The surface covered by this nanobody on a bacterial DUF2922 domain-containing protein is a mixed one, formed by two helices, the neighbouring strands and a few loop residues. It combines a greasy floor with a rim rich in charge, much of it acidic. Whether a mutation strengthened, weakened or preserved binding was judged by computation, and the structures were likewise modelled, not measured.

Target sequence: MFMVIIKWKDGTSSSMNLSIQHAPANPTEEDFKDLLTMTKAVVDTALNDGSFPGRSKKDLDTIEIITTSAN

Starting nanobody sequence: QVKLQQSGGGLVQPGGSLRLSCAASESNSSRSIMGWYRQAPGNQRELVATISRRGLAIYADSVKGRFTISRDNAKNTVYLQMNNLEPGDTAVYYCNLFLVDEGRPDTTYWGQGTQVTVSS

Backbone model:
Amino acid sequence: MFMVIIKWKDGTSSSMNLSIQHAPANPTEEDFKDLLTMTKAVVDTALNDGSFPGRSKKDLDTIEIITTSAN
Amino acid sequence: QVKLQQSGGGLVQPGGSLRLSCAASESNSSRSIMGWYRQAPGNQRELVATISRRGLAIYADSVKGRFTISRDNAKNTVYLQMNNLEPGDTAVYYCNLFLVDEGRPDTTYWGQGTQVTVSS
Repeated sequence: MFMVIIKWKDGTSSSMNLSIQHAPANPTEEDFKDLLTMTKAVVDTALNDGSFPGRSKKDLDTIEIITTSAN
Repeated sequence: QVKLQQSGGGLVQPGGSLRLSCAASESNSSRSIMGWYRQAPGNQRELVATISRRGLAIYADSVKGRFTISRDNAKNTVYLQMNNLEPGDTAVYYCNLFLVDEGRPDTTYWGQGTQVTVSS
């Protein structure tokens, strides 16, 4: 389970919970780049589909990923 | 322009299985994301699963453990194996391709959709 934090330009935020399968035991830099790209694709689709009422791509500031297993 | 051709789907009883396929006409980007979304009548389209070229997969919690996404990079094809299907899985399933190219806007392509119906 990991949480995606969507930060909006007005300083507020939204979140999504997603599940990872096939996670490598020793993640590489390319694995993190893939995760970020995949997360961006999911968020962009959710924005276009109206999952964040009143929001559009122009309101988006940053996307952050928080994992529960990271130390 | 990339085209996505979906196949599979249909009517199945609860507890049954189906396998969806989606072939892209090309996938030359080194960082392409393929996946599946679904939409039931009256609902917003929702994520089912996505997969990177390297095989990293993300799933919606509702399908975790029942659905498996996989990909054949040589064929530019993504698959969704759906097991232990429930009536709540009834939807139109859409193949998705998300391309990332440096110096260009990210590009999204959608397949035509295929109906999956889970009913006795």

Residues were numbered sequentially along each chain, not by an antibody scheme. On the target, F2, L18, I20, L35, M38 and V42 supplied much of the hydrophobic area, while E30, D31, D34, D44 and D49 supplied negative charge and K33 and K40 positive charge. In the starting model, the binder's CDR2 lay across the strands and the first helix, with R54 facing the acidic residues and L56 and I58 on the greasy floor. R31 and I33 of CDR1 met the first helix, F98 and D106 of CDR3 reached T37, K40 and A41, and framework R45 paired with D49. The starting nanobody was the first working design.

The first design carried L56I and I58L, which exchanged the shapes of two CDR2 side chains. L56 had rested on the target's D34, L35 and M38, and I58 on F2, L18, L35 and M38. This variant was predicted to bind the target about as tightly as the working design, which was therefore kept. I56 gained P24 and D31 but lost L35, while L58 exchanged L18 for I20. The backbone hydrogen bond from A57 to Q21 disappeared, which may have offset any better fit.

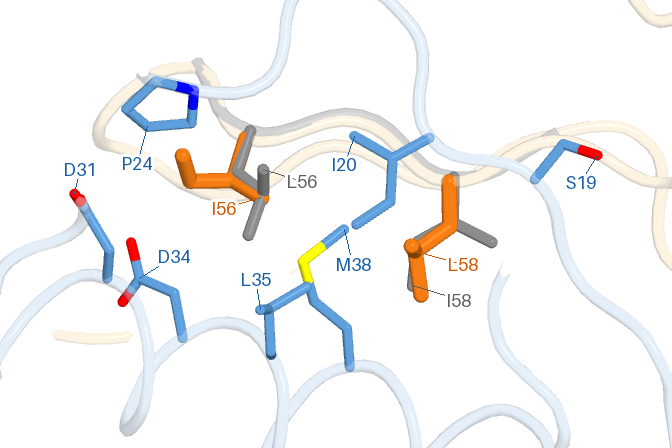
Close-up of L56I and I58L near target residues P24, D31, L35 and M38, with the old side chains in gray, the new ones in orange and the target in blue. These views use one predicted model apiece and draw its polar contacts as dashes; the text follows the consensus of the predictions, so the two can differ.

The second design combined I33V, T50V, S52A and D106E. I33 had packed against the target's T37 and M38, T50 had only grazed M38 and V42, S52 had hydrogen-bonded to D34, and D106 had paired with K40 while lying close to the like-charged D44. The notable thing about this set was that it was predicted to strengthen the interaction, and all four mutations were carried forward. V33 kept its contacts, V50 now rested firmly on M38 and V42, A52 touched D34 and M38, and E106 kept K40. Added hydrophobic contact with M38 and V42 probably helped, though the four effects were not separated.

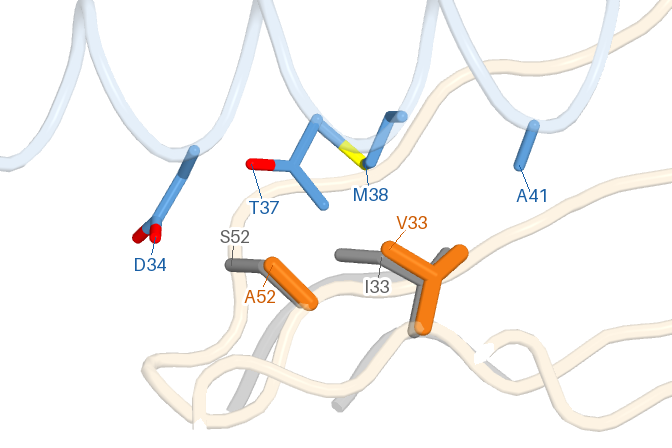
Close-up of I33V and S52A beside target residues D34, T37, M38 and A41.

The third design introduced I51L, I58F, Y59Q and F98S. In the working design, I51 grazed the target's M38, I58 packed on M38, Y59 bonded to S19 through its backbone and also engaged Q21, and F98 covered T37, K40 and A41. Checked in silico, the combination looked like a downgrade in binding and was dropped. The whole binder settled in a shifted placement. F58 reached I20, F32 and L35, and Q59 held S19 and Q21, but S98 made only glancing contact and R31 lost its salt bridge with E30. The loss of a large hydrophobic side chain at 98 is one plausible cause.

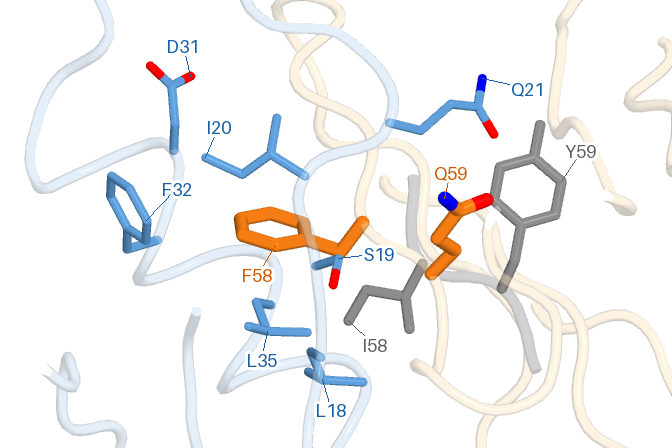
Close-up of I58F and Y59Q among target residues L18, S19, I20, Q21, F32 and L35.

The fourth design paired L56Y with E106N. L56 had packed on the target's L35 and M38, and E106 had formed a salt bridge with K40. The resulting nanobody was computed to be as tight a binder as the working design, which stayed in place. Y56 spread over a wider patch that included I20, A23, P24, D31 and D34, whereas N106 made no lasting contact. The broader reach of the aromatic ring may have compensated for the lost charge pair.

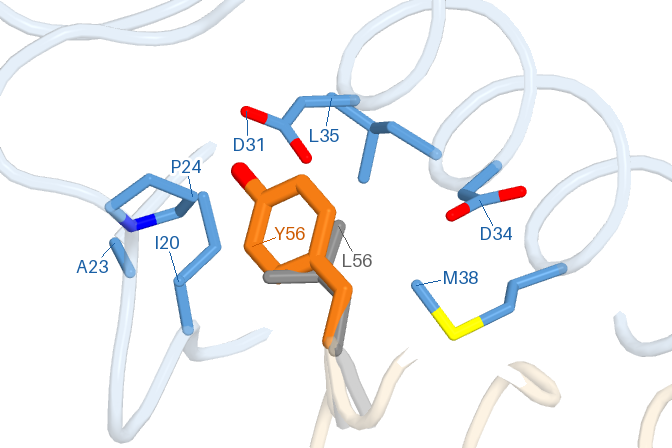
Close-up of L56Y over target residues I20, A23, P24, D31, D34, L35 and M38.

The fifth design reversed a charge with R31E and trimmed a side chain with I58V. R31 had bridged the target's E30 and D34 while sitting near the like-charged K33, and I58 had rested on M38. When the two were introduced, predicted binding was left essentially unchanged, and neither was adopted. E31 paired with K33 instead, and V58 touched F2, L18 and M38. Because this stretch of helix carries both signs of charge, either sign at 31 could apparently find a partner.

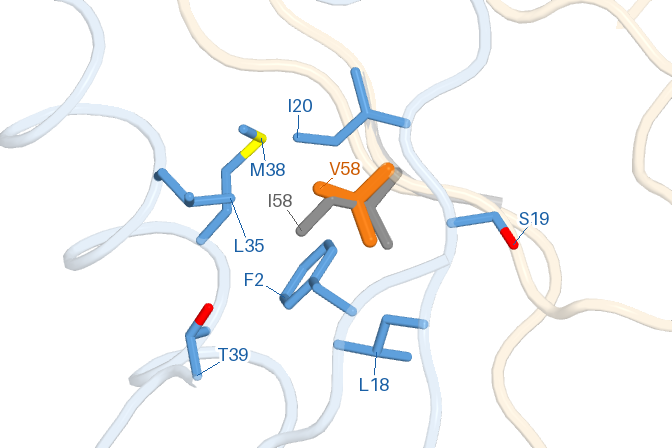
Close-up of I58V with target residues F2, L18, I20, L35 and M38.

The sixth design held L56I and T108S. L56 had contacted the target's L35 and M38, and T108 had merely brushed D44. This variant, too, was predicted to bind about as tightly as the working design, which was retained. I56 moved its contacts towards P24 and D31 while keeping M38, and S108 touched nothing steadily. Leucine and isoleucine are equal in size and similarly greasy, which fits the small effect.

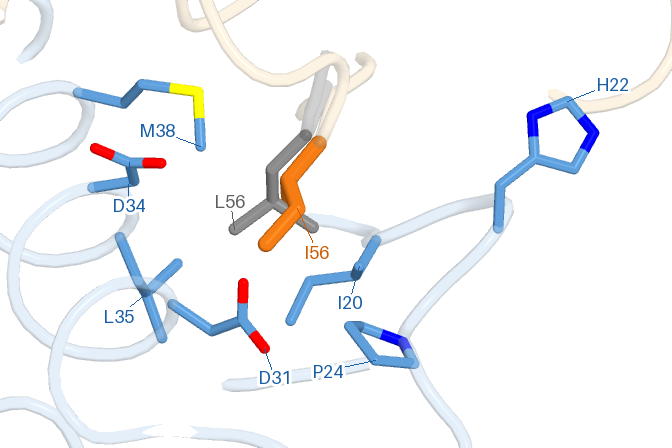
Close-up of L56I near target residues P24, D31, D34, L35 and M38.

The seventh design contained V33F and N96Q. V33 had packed on the target's T37 and M38, and N96 had skimmed T45. The main feature of this pair was that it was expected to leave the interaction as it was, so the working design stood. F33 kept both contacts and added D34, while Q96 still only skimmed T45. V50 lost its contact with V42, and R54 gained a hydrogen bond to T28. The hydrophobic character kept at 33 probably explains the tolerance.

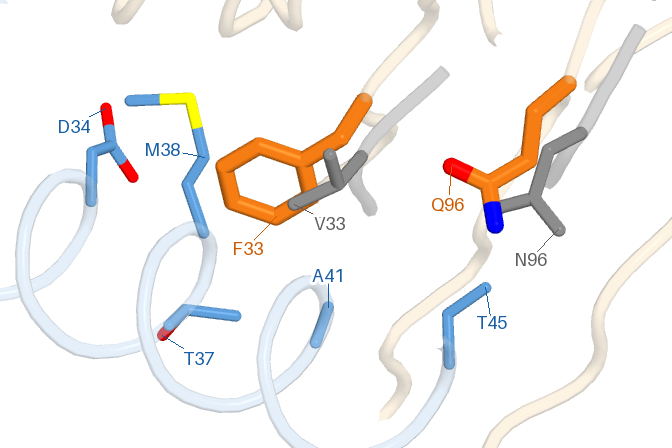
Close-up of V33F and N96Q beside target residues D34, T37, M38, A41 and T45.

The eighth design joined A52I to R54S. A52 had touched the target's D34 and M38, and R54 had packed on E30 and formed salt bridges with D31 and D34. Modelled against the target, the pair looked like a downgrade, and it was set aside. I52 gained T37, but S54 kept only a hydrogen bond to D34. The missing positive charge opposite three acidic residues is the likelier reason, although the added bulk at 52 was not tested separately here.

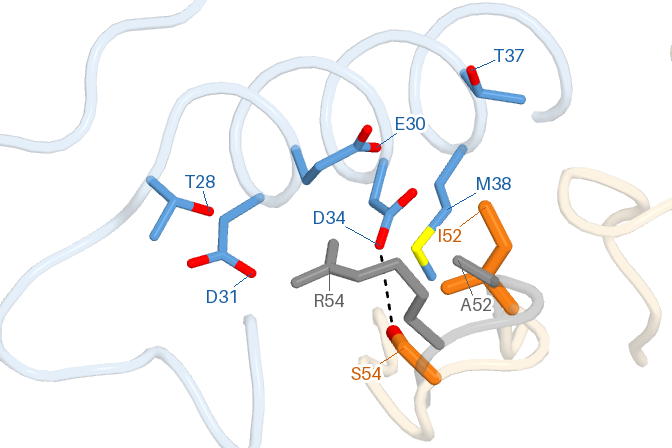
Close-up of A52I and R54S facing target residues T28, E30, D31, D34, T37 and M38.

The ninth design brought together R31K, V33N, A52L and I58M. R31 had paired with the target's E30 and D34, V33 had packed on T37 and M38, A52 on D34 and M38, and I58 on M38. The resulting nanobody was predicted to be a far looser binder than the working design and was rejected. K31 made no steady contact, N33 hydrogen-bonded to the backbone of D34, L52 kept only D34, and M58 moved to F2, I20 and L35. The larger side chain at 52 may have disturbed its surroundings, but four simultaneous mutations leave the cause open.

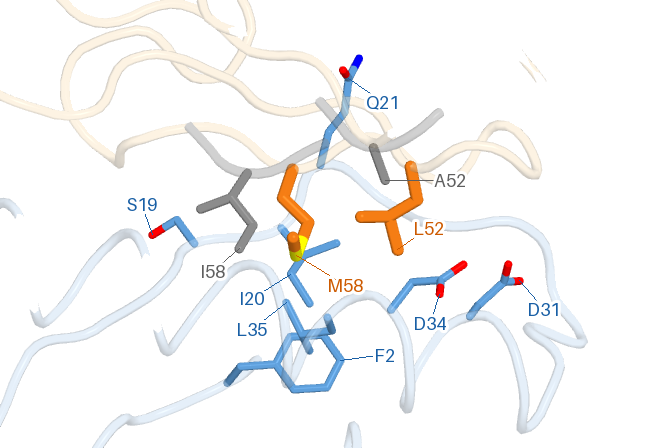
Close-up of A52L and I58M near target residues F2, S19, I20, D31, D34 and L35.

The tenth design carried N28S, V50T, R53S and L56I. N28 and R53 had made no steady contact with the target, V50 had packed on M38 and V42, and L56 on L35 and M38. When the set was introduced, predicted binding was weakened, and the working design was unchanged. S28 and S53 remained without contacts, I56 touched P24, D31 and M38, and T50 merely grazed M38 and V42. The more polar threonine probably suited that greasy pair less well than valine, though the set does not prove it.

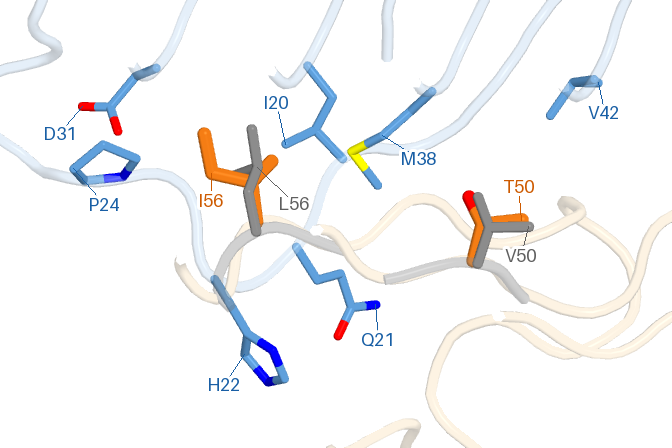
Close-up of V50T and L56I around target residues P24, D31, M38 and V42.

The eleventh design comprised Y59T and T108K. Y59 had held the target's S19 through its backbone and Q21 through further contacts, while T108 had only brushed D44. This variant was predicted to bind more tightly than the working design, and both mutations were carried forward. T59 kept the backbone bond to S19 but lost Q21, which A57 now engaged. K108 formed a salt bridge with D44. That new pairing of opposite charges is a reasonable explanation, but the contribution of Y59T was not isolated.

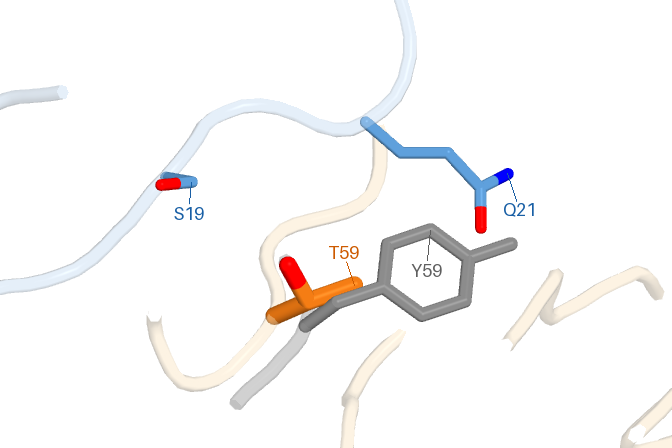
Close-up of Y59T beside target residues S19 and Q21.

The twelfth design combined A52H, L56M, I58Y and F98L. In the new working design, A52 touched the target's D34 and M38, L56 lay on D31, L35 and M38, I58 on F2, S19, I20 and M38, and F98 on A41. What marked this set was a large predicted weakening of the interaction, and it was discarded. H52 held D34, M56 spread over I20, A23, P24, D34 and L35, Y58 moved to L18 and V42, and L98 touched T37. The polar hydroxyl of Y58 may have been unwelcome on the greasy floor, but no single mutation can be blamed.

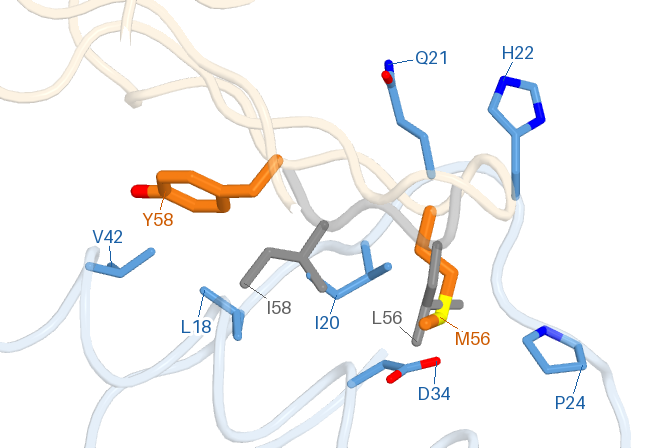
Close-up of L56M and I58Y among target residues L18, I20, P24, D34 and V42.

The thirteenth design held V50Q, R54H, I58V and F98L. V50 had packed on the target's M38 and V42, R54 had bridged D31 and D34, I58 had covered F2, S19, I20 and M38, and F98 had rested on A41. In silico, the group looked like a downgrade, so the working design remained. Q50 lost V42, H54 only grazed the acidic residues, V58 kept F2 and M38, and L98 made slight contact. Losing the salt bridges at 54 is a likely contributor among several.

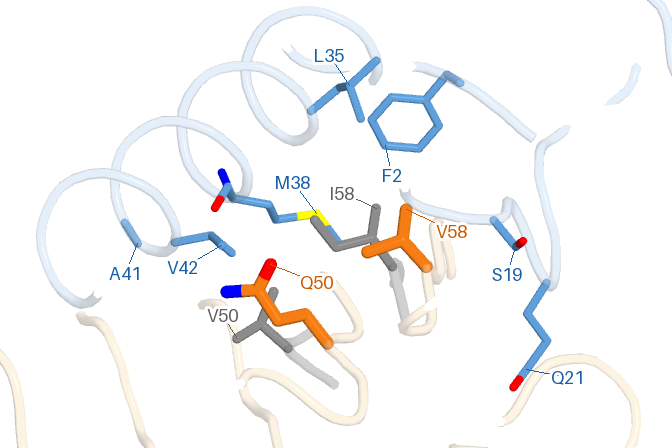
Close-up of V50Q and I58V near target residues F2, S19, L35, M38 and V42.

The fourteenth design introduced I51Y, R54P, I58V and K108T. I51 had grazed the target's M38, R54 had paired with D31 and D34, I58 had rested on F2, S19, I20 and M38, and K108 had bridged D44. The product was predicted to be a much looser binder than the working design and went no further. Y51 and P54 made no steady contacts, V58 lost I20, and T108 kept only a hydrogen bond to D44. The binder's R53 took up salt bridges with D31 and D34, yet the removal of two positive charges from an acidic surface probably still cost affinity.

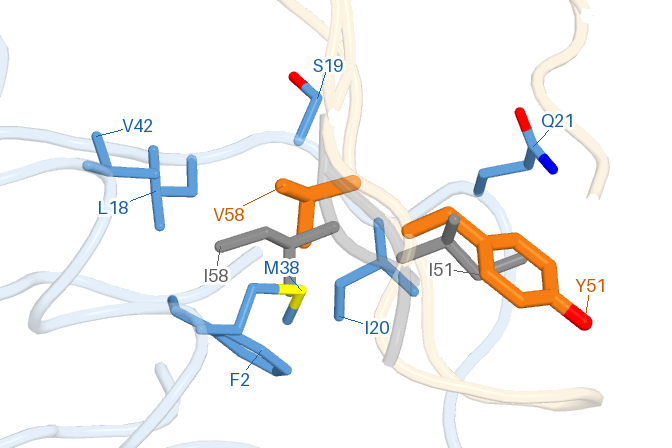
Close-up of I51Y and I58V beside target residues F2, L18, S19, I20, M38 and V42.

The fifteenth design joined R31N, V33T, F98Y and E106D. R31 had bridged the target's E30 and D34, V33 had packed on T37 and M38, F98 on A41, and E106 had paired with K40 and K57. With all four in place, predicted binding was essentially unaltered, and the working design was kept. N31 made no steady contact, T33 touched M38 and A41, Y98 covered A41 and D44, and D106 retained K40. Tyrosine preserved the aromatic ring at 98, which may have helped to balance the losses.

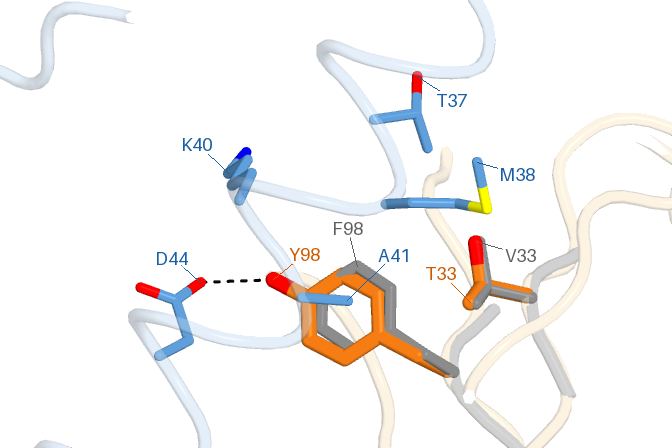
Close-up of V33T and F98Y near target residues T37, M38, K40, A41 and D44.

The sixteenth design carried R31T and I51V. R31 had formed salt bridges with the target's E30 and D34 close to K33, and I51 had grazed M38. The variant was expected to bind about as tightly as the working design, which was not replaced. T31 only skimmed T37, and V51 behaved as I51 had. Repulsion from K33 may have offset much of what R31 gained from its acidic partners.

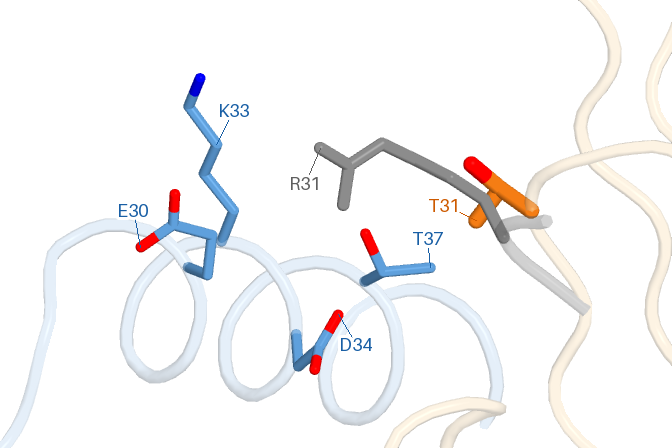
Close-up of R31T beside target residues E30, K33, D34 and T37.

The seventeenth design paired A52L with V100K. A52 had touched the target's D34 and M38, and V100 had grazed T37. The prediction for this pair was a weaker interaction, and it was not adopted. L52 kept both contacts and added L35, K100 still grazed T37, and the binder's L56 lost D31. The contacts alone do not account for the result, since the leucine touched more of the target than the alanine had.

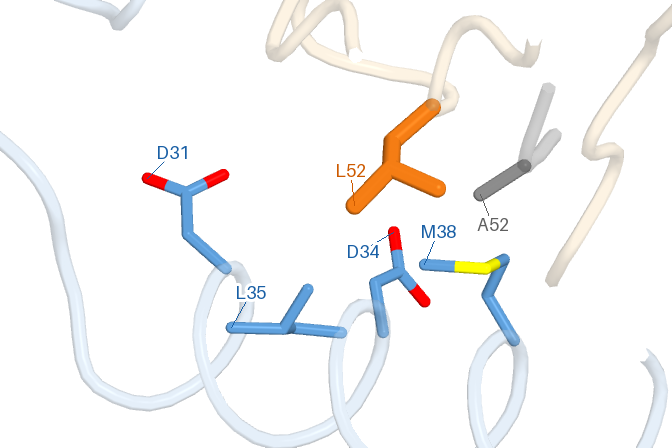
Close-up of A52L near target residues D31, D34, L35 and M38.

The eighteenth design returned to L56I and I58L, now in the altered background. L56 had packed on the target's D31, L35 and M38, and I58 on F2, S19, I20 and M38. Computationally, the pair looked like an upgrade, and both mutations were carried forward. I56 kept its contacts and added P24, while L58 exchanged S19 for L18. The binder's L47 also reached L18, and Q44 bonded to the backbone of D49. Fuller hydrophobic contact probably contributed. The same pair had made no difference in the starting nanobody, so its value appeared to depend on the surrounding residues.

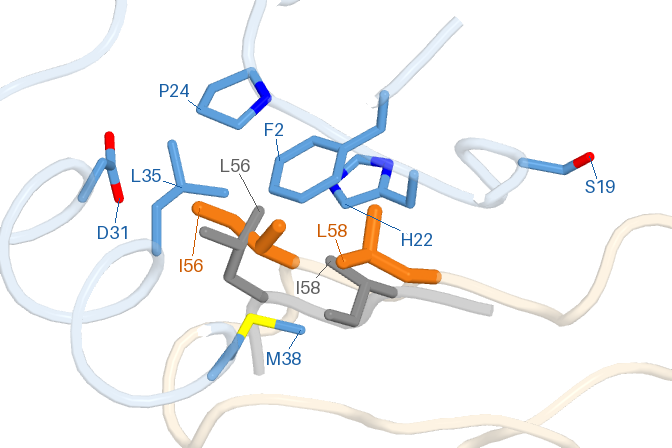
Close-up of L56I and I58L among target residues F2, S19, P24, D31, L35 and M38.

This eighteenth design was the best of the series and was predicted to bind far more tightly than the starting nanobody. It differed from the start by I33V, T50V, S52A, L56I, I58L, Y59T, D106E and T108K.

Final nanobody sequence: QVKLQQSGGGLVQPGGSLRLSCAASESNSSRSVMGWYRQAPGNQRELVAVIARRGIALTADSVKGRFTISRDNAKNTVYLQMNNLEPGDTAVYYCNLFLVDEGRPETKYWGQGTQVTVSS

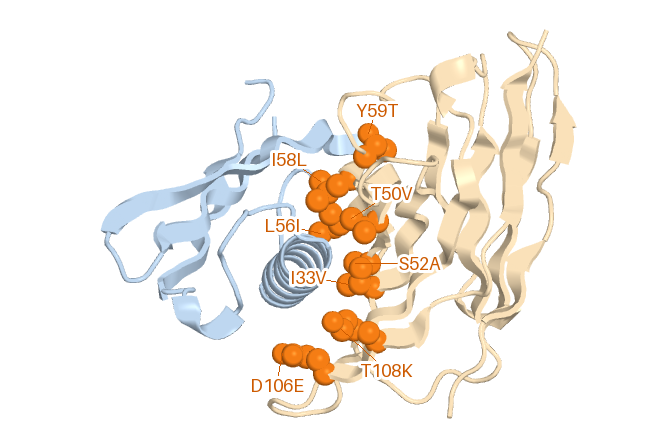
The whole final complex, with the target in pale blue, the binder in pale orange and the side chains that differ from the start as orange spheres.

Taken together, the predictions favored a binder that laid compact, greasy CDR2 side chains on the target's hydrophobic floor and set positive charge against its acidic rim. Position 50 favored valine against M38 and V42, as threonine and glutamine appeared only in weaker sets. Position 52 favored alanine, since isoleucine, leucine and histidine all fell in weaker designs, always with other mutations. At 56, leucine, isoleucine and tyrosine were each tolerated in some background. At 58, leucine or isoleucine served best, valine gave mixed results, and phenylalanine, methionine and tyrosine occurred only in losing combinations.

Arginine at 54 faced E30, D31 and D34, and every design that replaced it was predicted to be weaker. Lysine at 108 suited D44, and its removal coincided with a large loss, though R54 was lost in the same design. An aromatic residue at 98 was favored over serine or leucine. By contrast, the salt bridges of R31 and E106 appeared replaceable, and position 33 accepted valine, isoleucine, phenylalanine and threonine. Framework R45, paired with D49, was never varied, so its importance remained untested. The predictions therefore advise against bulk at 52, polar side chains at 50 and the loss of positive charge at 54. Because nearly every design combined several mutations, these preferences are best read as strong hints, not as isolated effects.